# Shaping a minibinder against a four-helix bundle protein

The target was a four-helix bundle protein from a Candidatus Saccharibacteria bacterium, possibly one domain of a longer chain. Nothing was tested at the bench: all structures and effects on binding were predicted by a model.

Target sequence: MTHKKINRFEDMTVWQDSQELAVSIYNVTKSFPKDELYSLTNQIRRSASSVSANIAEGFGRGTNKDKSHFYRIALGSLFETKNFIYLCSRLGYTDDITTDKTVKDIDGIHKQITAILRYFDNES

Starting binder, 87 residues: SDDDAAIKEFLARLERIKQEGMTKESIKALIAFARDHMNLAQLQKVYNKYFVDNDDELSEAEEDLAAMLAGLTVERAQEEARERRRQ

Computed backbone of the complex, before any changes:
Amino acid sequence: MTHKKINRFEDMTVWQDSQELAVSIYNVTKSFPKDELYSLTNQIRRSASSVSANIAEGFGRGTNKDKSHFYRIALGSLFETKNFIYLCSRLGYTDDITTDKTVKDIDGIHKQITAILRYFDNES
Amino acid sequence: SDDDAAIKEFLARLERIKQEGMTKESIKALIAFARDHMNLAQLQKVYNKYFVDNDDELSEAEEDLAAMLAGLTVERAQEEARERRRQ
């Protein structure tokens, strides 16, 4: 008998892409000056990891309104991450290739969250 | 395979309604096909290919379709989680 696959929040591409963003940010920030550890490095890692965390939280909520609340928090964290990656670029901590790839990944997640929020808003 | 067939049929239907002019009725019919014939992985593949990986500006109708597909993926995942808890 073939094992039946049970869908979970980790099967959603919006979560998968957000988790990969957080991994990328952790890797990129390893090379940042040590005096940023409790400043910029801490801030961008926190905002990046909050995206997938809030998507997972929304998945566990029982109503579309509760889900929408957490997807909006995820969207806010995504924009905060975008703000910080541009700052990293302006400070010379990230090169153009890294910055552009990170922004492209963020924009893809943005499209996915926005479509979900539009759906929940239309359902209310 | 069946996966390929359902995705191809969805994309063919989408292309037809784009050429004929997308209406609320044609979008609902396309979503009904997706609900009846496509699993979560297939839904996410067409959504990503058409909307996420596409740099073209979307019309209002296309944004509505994208929203309904995204919502269907969330509801599909939630529905199966609920059934598992009942067992």
């Amino acid at each position: 008998m073939t094992h039946k696959k049970i869908n979970r929040f980790e099967d959603m591409t919006v979560w998968q892409d957000s988790q990969e963003l957080a991994v990328s940010i952790y890797n990129v920030t390893k090379s940042f000056p040590k005096d940023e550890l409790y400043s910029l490095t801490n801030q961008i890692r926190r905002s990046a990891s909050s995206v997938s965390a809030n998507i997972a939280e929304g998945f566990g909520r029982g109503t579309n309104k509760d889900k929408s609340h957490f997807y909006r928090i995820a969207l806010g964290s995504l924009f905060e991450t975008k703000n910080f990656i541009y700052l990293c670029s302006r400070l010379g901590y990230t090169d153009d290739i890294t910055t552009d790839k990170t922004v492209k990944d963020i924009d893809g997640i943005h499209k996915q969250i926005t479509a979900i929020l539009r759906y929940f808003d239309n359902e209310s | 395979s069946d996966d390929d067939a359902a995705i191809k049929e969805f994309l063919a239907r989408l292309e037809r309604i784009k050429q004929e002019g997308m209406t609320k009725e044609s979008i609902k019919a396309l979503i009904a096909f997706a609900r009846d014939h496509m699993n979560l992985a297939q839904l996410q593949k067409v959504y990503n290919k058409y909307f996420v990986d596409n740099d073209d500006e979307l019309s209002e109708a296309e944004e509505d379709l994208a929203a309904m597909l995204a919502g269907l993926t969330v509801e599909r995942a939630q529905e199966e989680a609920r059934e598992r808890r009942r067992q």

The site comprised the target's N-terminal stretch around D11, M12 and T13, a patch at F59 and K67, and its C-terminal helix from G108 to F120. The binder met it mainly with helices 3 and 4.

Each step altered the baseline, meaning the best design so far. Changed residues are always the binder's, and the partners they touch are the target's.

## 1. Q44→N/Y47→R/E63→D

In helix 3, Q44 hydrogen-bonded to the backbone of target D11 and T13, while Y47 lay against Q112 and A115. In helix 4, E63 formed a salt bridge with target R118.

The sequence containing these changes was predicted to bind far more loosely and was dropped. No reliable complex emerged. Shortening two polar side chains may have put their partners out of reach, though the new arginine could also have been responsible.

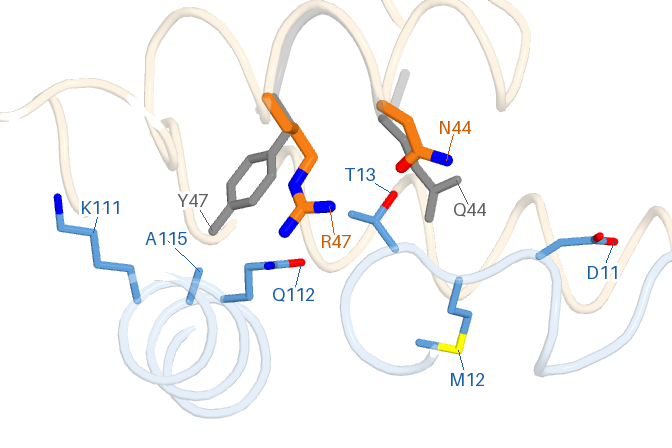
Q44→N and Y47→R near target D11, T13, Q112 and A115, with old side chains gray, new ones orange and target residues blue. These views use one predicted model apiece and draw its polar contacts as dashes; the text follows the consensus of the predictions, so the two can differ.

## 2. Q44→H/G71→E/R84→K

Besides its hydrogen bonds, Q44 rested on target M12 and T13. In helix 4, G71 grazed Y119, and R84 leaned on I6, near the like-charged R8.

Carrying these changes, the design was probably a much weaker binder than the baseline, which stayed. The model could not place it convincingly. Histidine may not reproduce glutamine's hydrogen-bond geometry, and glutamate may not fit where glycine sat.

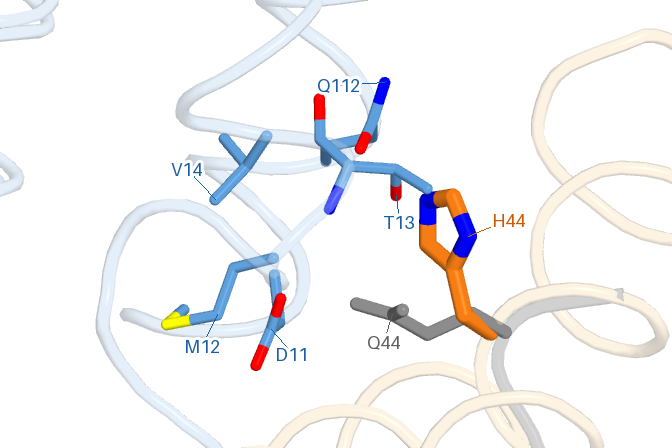
Q44→H, laid onto the earlier design's pose, near target D11, M12 and T13.

## 3. T73→I/Q78→E/R85→E

All three positions lay in helix 4. Q78 hydrogen-bonded to target K67, whereas T73 and R85 had no lasting partner.

Predicted binding was greatly enhanced, and this design became the baseline. E78 formed a salt bridge with target K67, packed against F59 and hydrogen-bonded to the backbone of G60. I73 and E85 made no steady contact. Pairing an acid with the lysine is the likeliest explanation, although it was never tried alone.

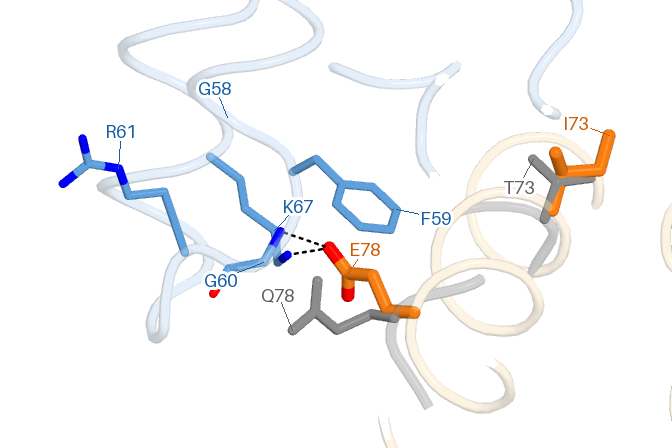
Q78→E and T73→I, with target F59, G60 and K67.

## 4. Y47→M/D53→L/A67→G

Y47 now only skimmed target K111, Q112 and A115. D53, at the end of helix 3, had no steady partner, and A67 in helix 4 sat against R118 and Y119.

Relative to the baseline, computed binding was essentially unchanged, so nothing was kept. M47 and G67 touched the target only lightly, and L53 found no partner. Binder E63 engaged R118 more closely while binder N48 lost T13, so gains and losses may have cancelled.

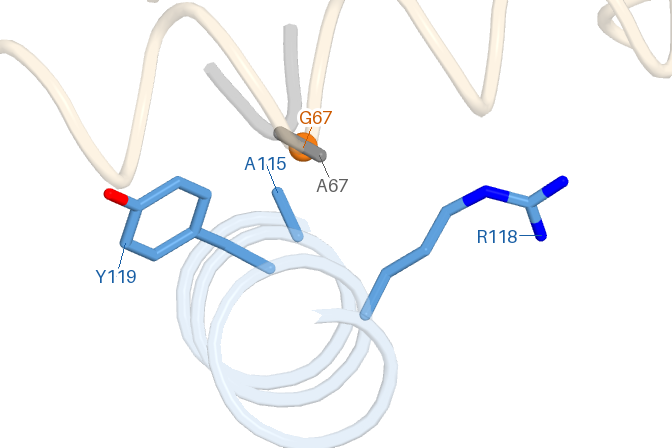
A67→G beside target A115, R118 and Y119.

## 5. N48→T/A66→M/V74→L

N48 in helix 3 hydrogen-bonded to target T13. In helix 4, A66 brushed A115, and V74 nestled against M12, I116 and F120.

This sequence was predicted to bind about as tightly as the baseline and was set aside. M66 reached target K111 and A115, and L74 lay against M12, F59 and F120. T48 gave up the hydrogen bond, perhaps offsetting the added packing.

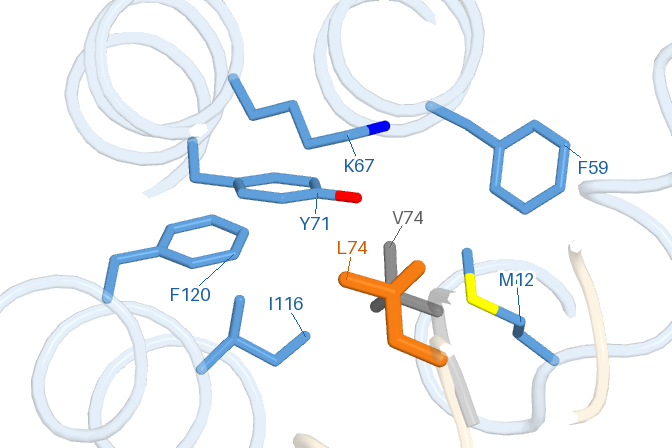
V74→L among target M12, F59, I116 and F120.

## 6. D55→L/E75→D/E80→L

D55, in the loop before helix 4, formed a salt bridge with target K111. Within that helix, E75 hydrogen-bonded to and rested on Y119, while E80 had no stable contact.

The variant was probably a far weaker binder, and the baseline stood. L55 could not pair with the lysine, and binder V52 also lost its backbone hydrogen bond to K111. D75 kept the bond to Y119 but not the packing, L80 found no partner, and binder V74 left F120. Loosening the hold on K111 plausibly contributed.

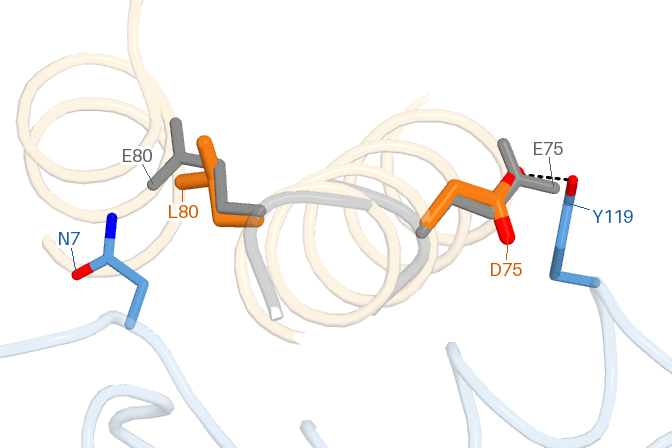
E75→D and E80→L, with target N7 and Y119.

## 7. L40→Q/A77→L/E80→D

L40 in helix 3 grazed target D11. In helix 4, A77 fitted against M12 and F59, and E80 still lacked a partner.

Modelled binding was sharply diminished, and the changes were discarded. Q40 made no steady contact, and D80 only brushed target R8. L77 extended its packing to D11, but binder Q44 lost its backbone hydrogen bonds to D11 and T13. The larger leucine may have wedged that stretch away, a reminder that extra packing can cost contacts elsewhere.

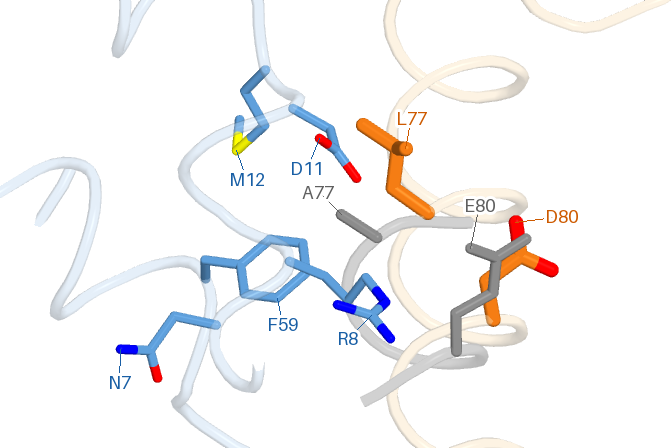
A77→L and E80→D near target R8, D11, M12 and F59.

## 8. E60→D/D64→E/G71→A

E60 and D64, early in helix 4, both formed salt bridges with target R118. G71 lightly touched Y119.

Relative to the baseline, the design was severely impaired in predicted binding and was not kept. It had no dependable pose. Both acids retained their charge, so their reach may matter, or even a methyl group at position 71 may crowd the tyrosine.

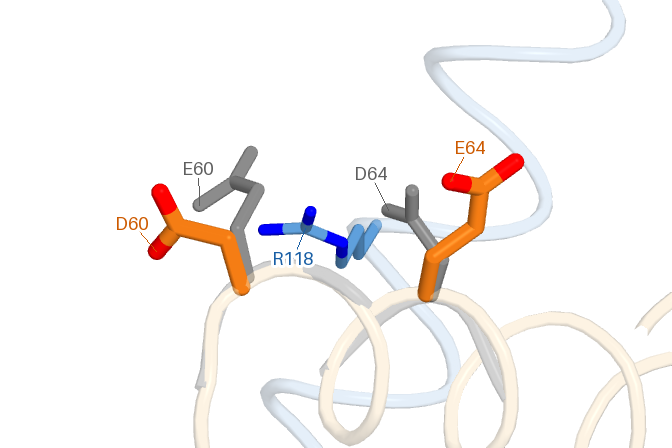
D64→E and E60→D, laid onto the earlier design's pose, around target R118.

## 9. L14→A/Y47→M/A67→G

L14 in helix 1 had no steady target contact. As before, Y47 skimmed target K111, Q112 and A115, and A67 sat against R118 and Y119.

The sequence containing these changes was predicted to bind more tightly and became the baseline. M47 and G67 again made only light contact, and binder E63 gained packing and a backbone hydrogen bond with R118. The same pair had been neutral in step 4, with D53→L in place of L14→A. Neither of those positions held the target, so the contacts do not explain the difference.

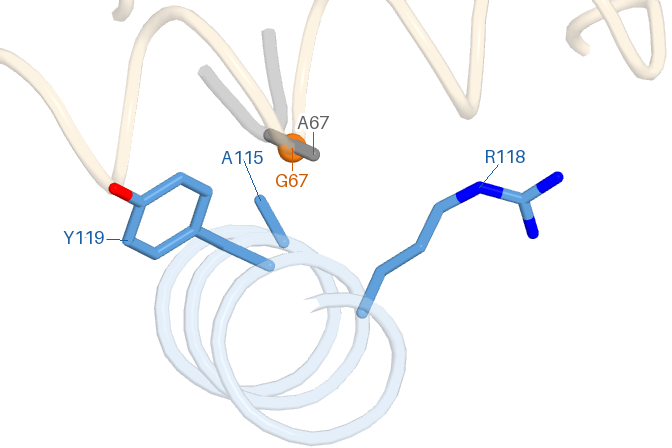
A67→G with target A115, R118 and Y119.

## 10. A77→R/R82→S/R84→F

Along helix 4, A77 packed against target F59, R82 had no steady partner, and R84 lay against R8 despite their shared charge.

Carrying these changes, the design was probably a much weaker binder, so the baseline remained. No trustworthy complex was found. As in step 7, position 77 may have lacked room for a large side chain, though the other changes could share the blame.

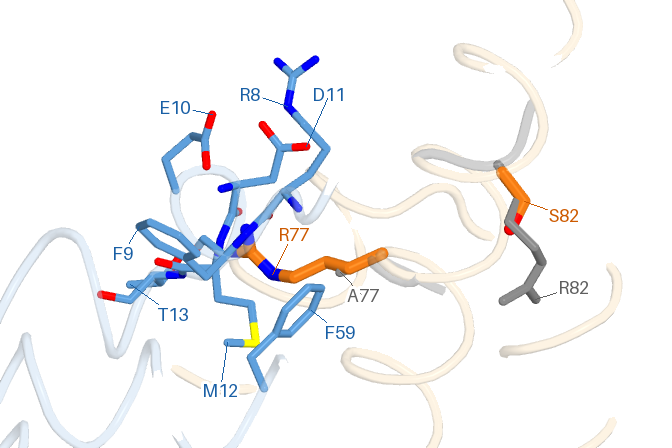
A77→R and R82→S, laid onto the earlier design's pose, near target R8, M12 and F59.

## 11. N48→T/M68→A/V74→L

N48 had by now lost its hold on target T13. M68 in helix 4 grazed Y119, and V74 packed only against F120.

Predicted binding was enhanced, and all three changes were carried forward. L74 spanned target M12, I116, Y119 and F120, and binder D64 gained a hydrogen bond to N122. T48 brushed T13, while A68 made no steady contact. Leucine probably filled the hydrophobic patch better. Step 5 had shown no gain, but there N48 had a bond to lose and A66→M came along, so the benefit seems to depend on context.

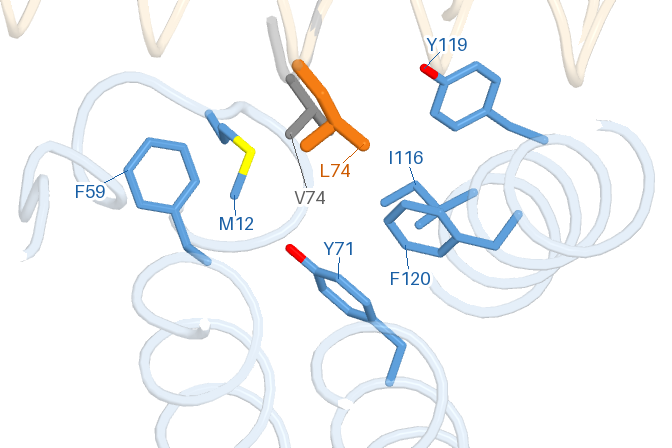
V74→L among target M12, I116, Y119 and F120.

## 12. Q44→T/N54→D/E60→V

Q44 hydrogen-bonded to target D11 and T13, loop residue N54 made a backbone hydrogen bond with K111, and E60 formed a salt bridge and a backbone hydrogen bond with R118.

Computed binding was heavily impaired relative to the baseline, which was retained. The model settled on no convincing pose. Threonine is probably too short to replace glutamine, and valine cannot form a salt bridge, so separate anchors may have failed together.

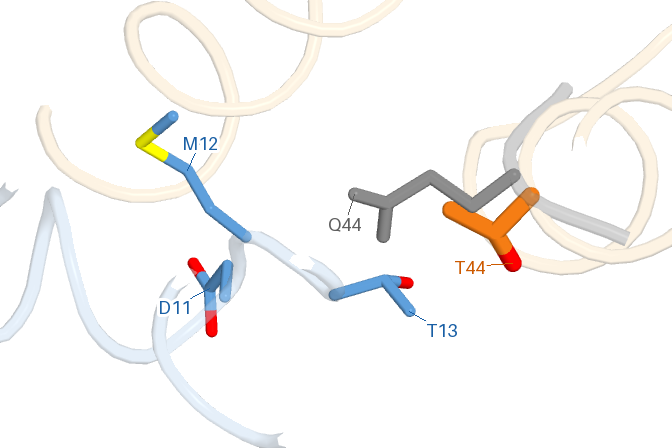
Q44→T beside target D11, M12 and T13.

## 13. I7→V/D56→G/A66→M

I7 in helix 1 and D56 in the loop had no steady target contact. A66 brushed target A115.

This sequence was predicted to bind more loosely and was dropped. M66 packed against target K111 and A115, but binder D64 lost its hydrogen bond to N122. V7 and G56 gained no partner, although glycine may have made the loop more flexible.

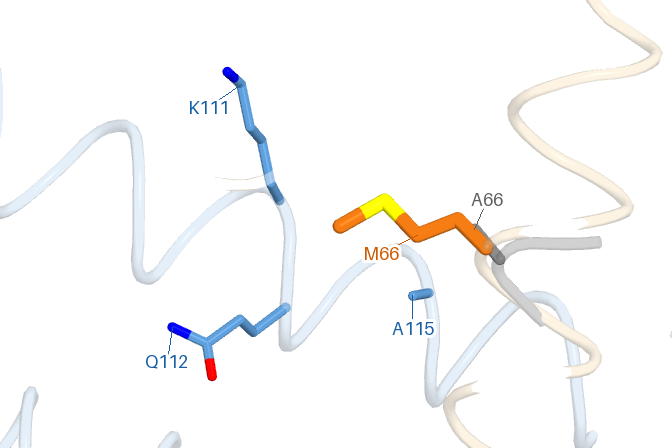
A66→M near target K111, Q112 and A115.

## 14. L58→M/A66→M/E80→V

Loop residue L58 and helix 4 residue E80 lacked stable partners, and A66 lightly touched target A115.

The variant was probably a weaker binder than the baseline, which stayed. M58 found no partner, and V80 only grazed target D11. M66 again reached K111 and A115, and again binder D64 lost N122. Methionine may nudge helix 4 enough to cancel the value of its packing, which would also fit the neutral step 5.

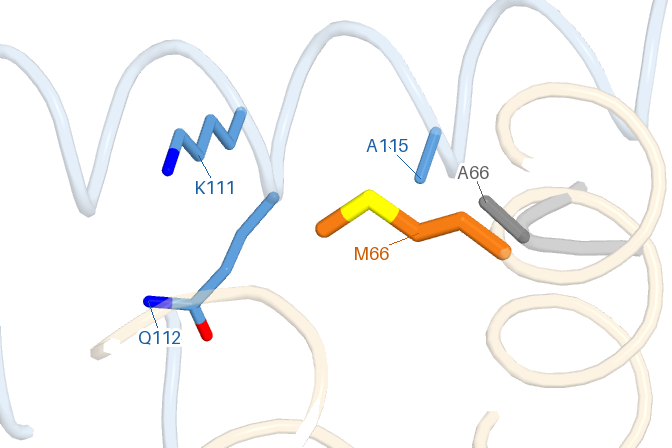
A66→M with target K111, Q112 and A115.

## 15. D4→E/E57→P/E75→N

D4 near the binder's N-terminus, E57 in the loop and E75 in helix 4 all lacked steady target contacts in this baseline.

Modelled binding was practically unaffected, and the changes were not adopted. N75 just reached target Y119, while E4 and P57 stayed without partners. These positions were probably tolerant because they carried little of the interface.

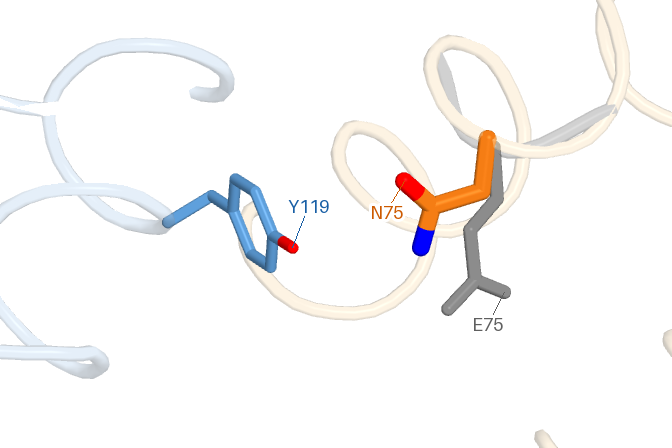
E75→N beside target Y119.

## 16. M47→P/D64→Y/A77→I

M47 grazed target A115, D64 formed a salt bridge with R118 and a hydrogen bond with N122, and A77 packed against F59.

The design was greatly impaired in predicted binding, and the baseline stood. It could not be placed with confidence. Each change offers a possible cause: proline disrupts helices, tyrosine removed a charge pair, and isoleucine added bulk beside F59.

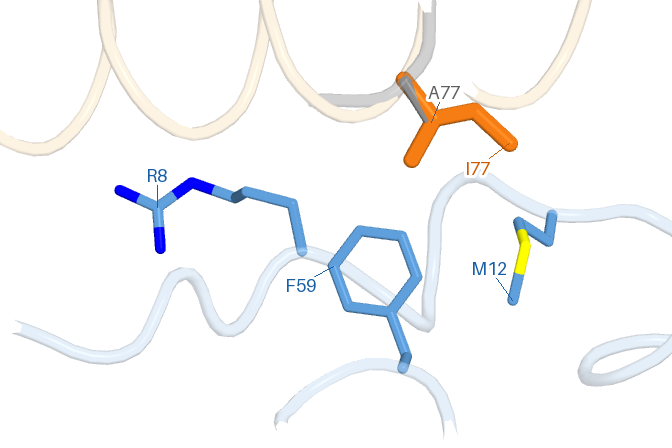
A77→I, laid onto the earlier design's pose, near target R8, M12 and F59.

## The resulting design

The best design came from step 11 and combined T73→I/Q78→E/R85→E, L14→A/Y47→M/A67→G and N48→T/M68→A/V74→L. It was predicted to bind far better than the start, with a confidently modelled interface.

Final sequence: SDDDAAIKEFLARAERIKQEGMTKESIKALIAFARDHMNLAQLQKVMTKYFVDNDDELSEAEEDLAGALAGLILERAEEEARERERQ

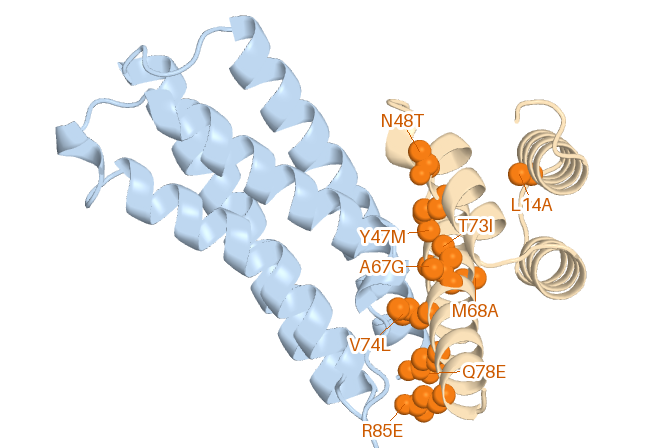
The whole final complex, with the target pale blue, the binder pale orange and side chains that differ from the start as orange spheres.

## What this target wants

Because changes came in groups, these preferences are inferences. The predictions favored a glutamine at binder position 44 to reach the backbone of target D11 and T13, and an acidic cluster of E60, E63 and D64 around target R118. They also favored binder E78 opposite target K67, and a loop region that let binder V52 and N54 make backbone hydrogen bonds with target K111.

Between these polar anchors, the predictions favored closely fitted hydrophobic side chains. Binder L74 covered target M12, I116, Y119 and F120, while small alanines sufficed at 70, against target A115 and I116, and at 77, against target F59.

Every variant that replaced binder Q44, G71, E60 or D64, or enlarged A77, was predicted to bind far worse, even when a swap preserved charge. Methionine at 66 added contacts but never featured in an improvement. The predictions thus favor preserving the reach of the polar anchors and avoiding bulk where the fit is already close.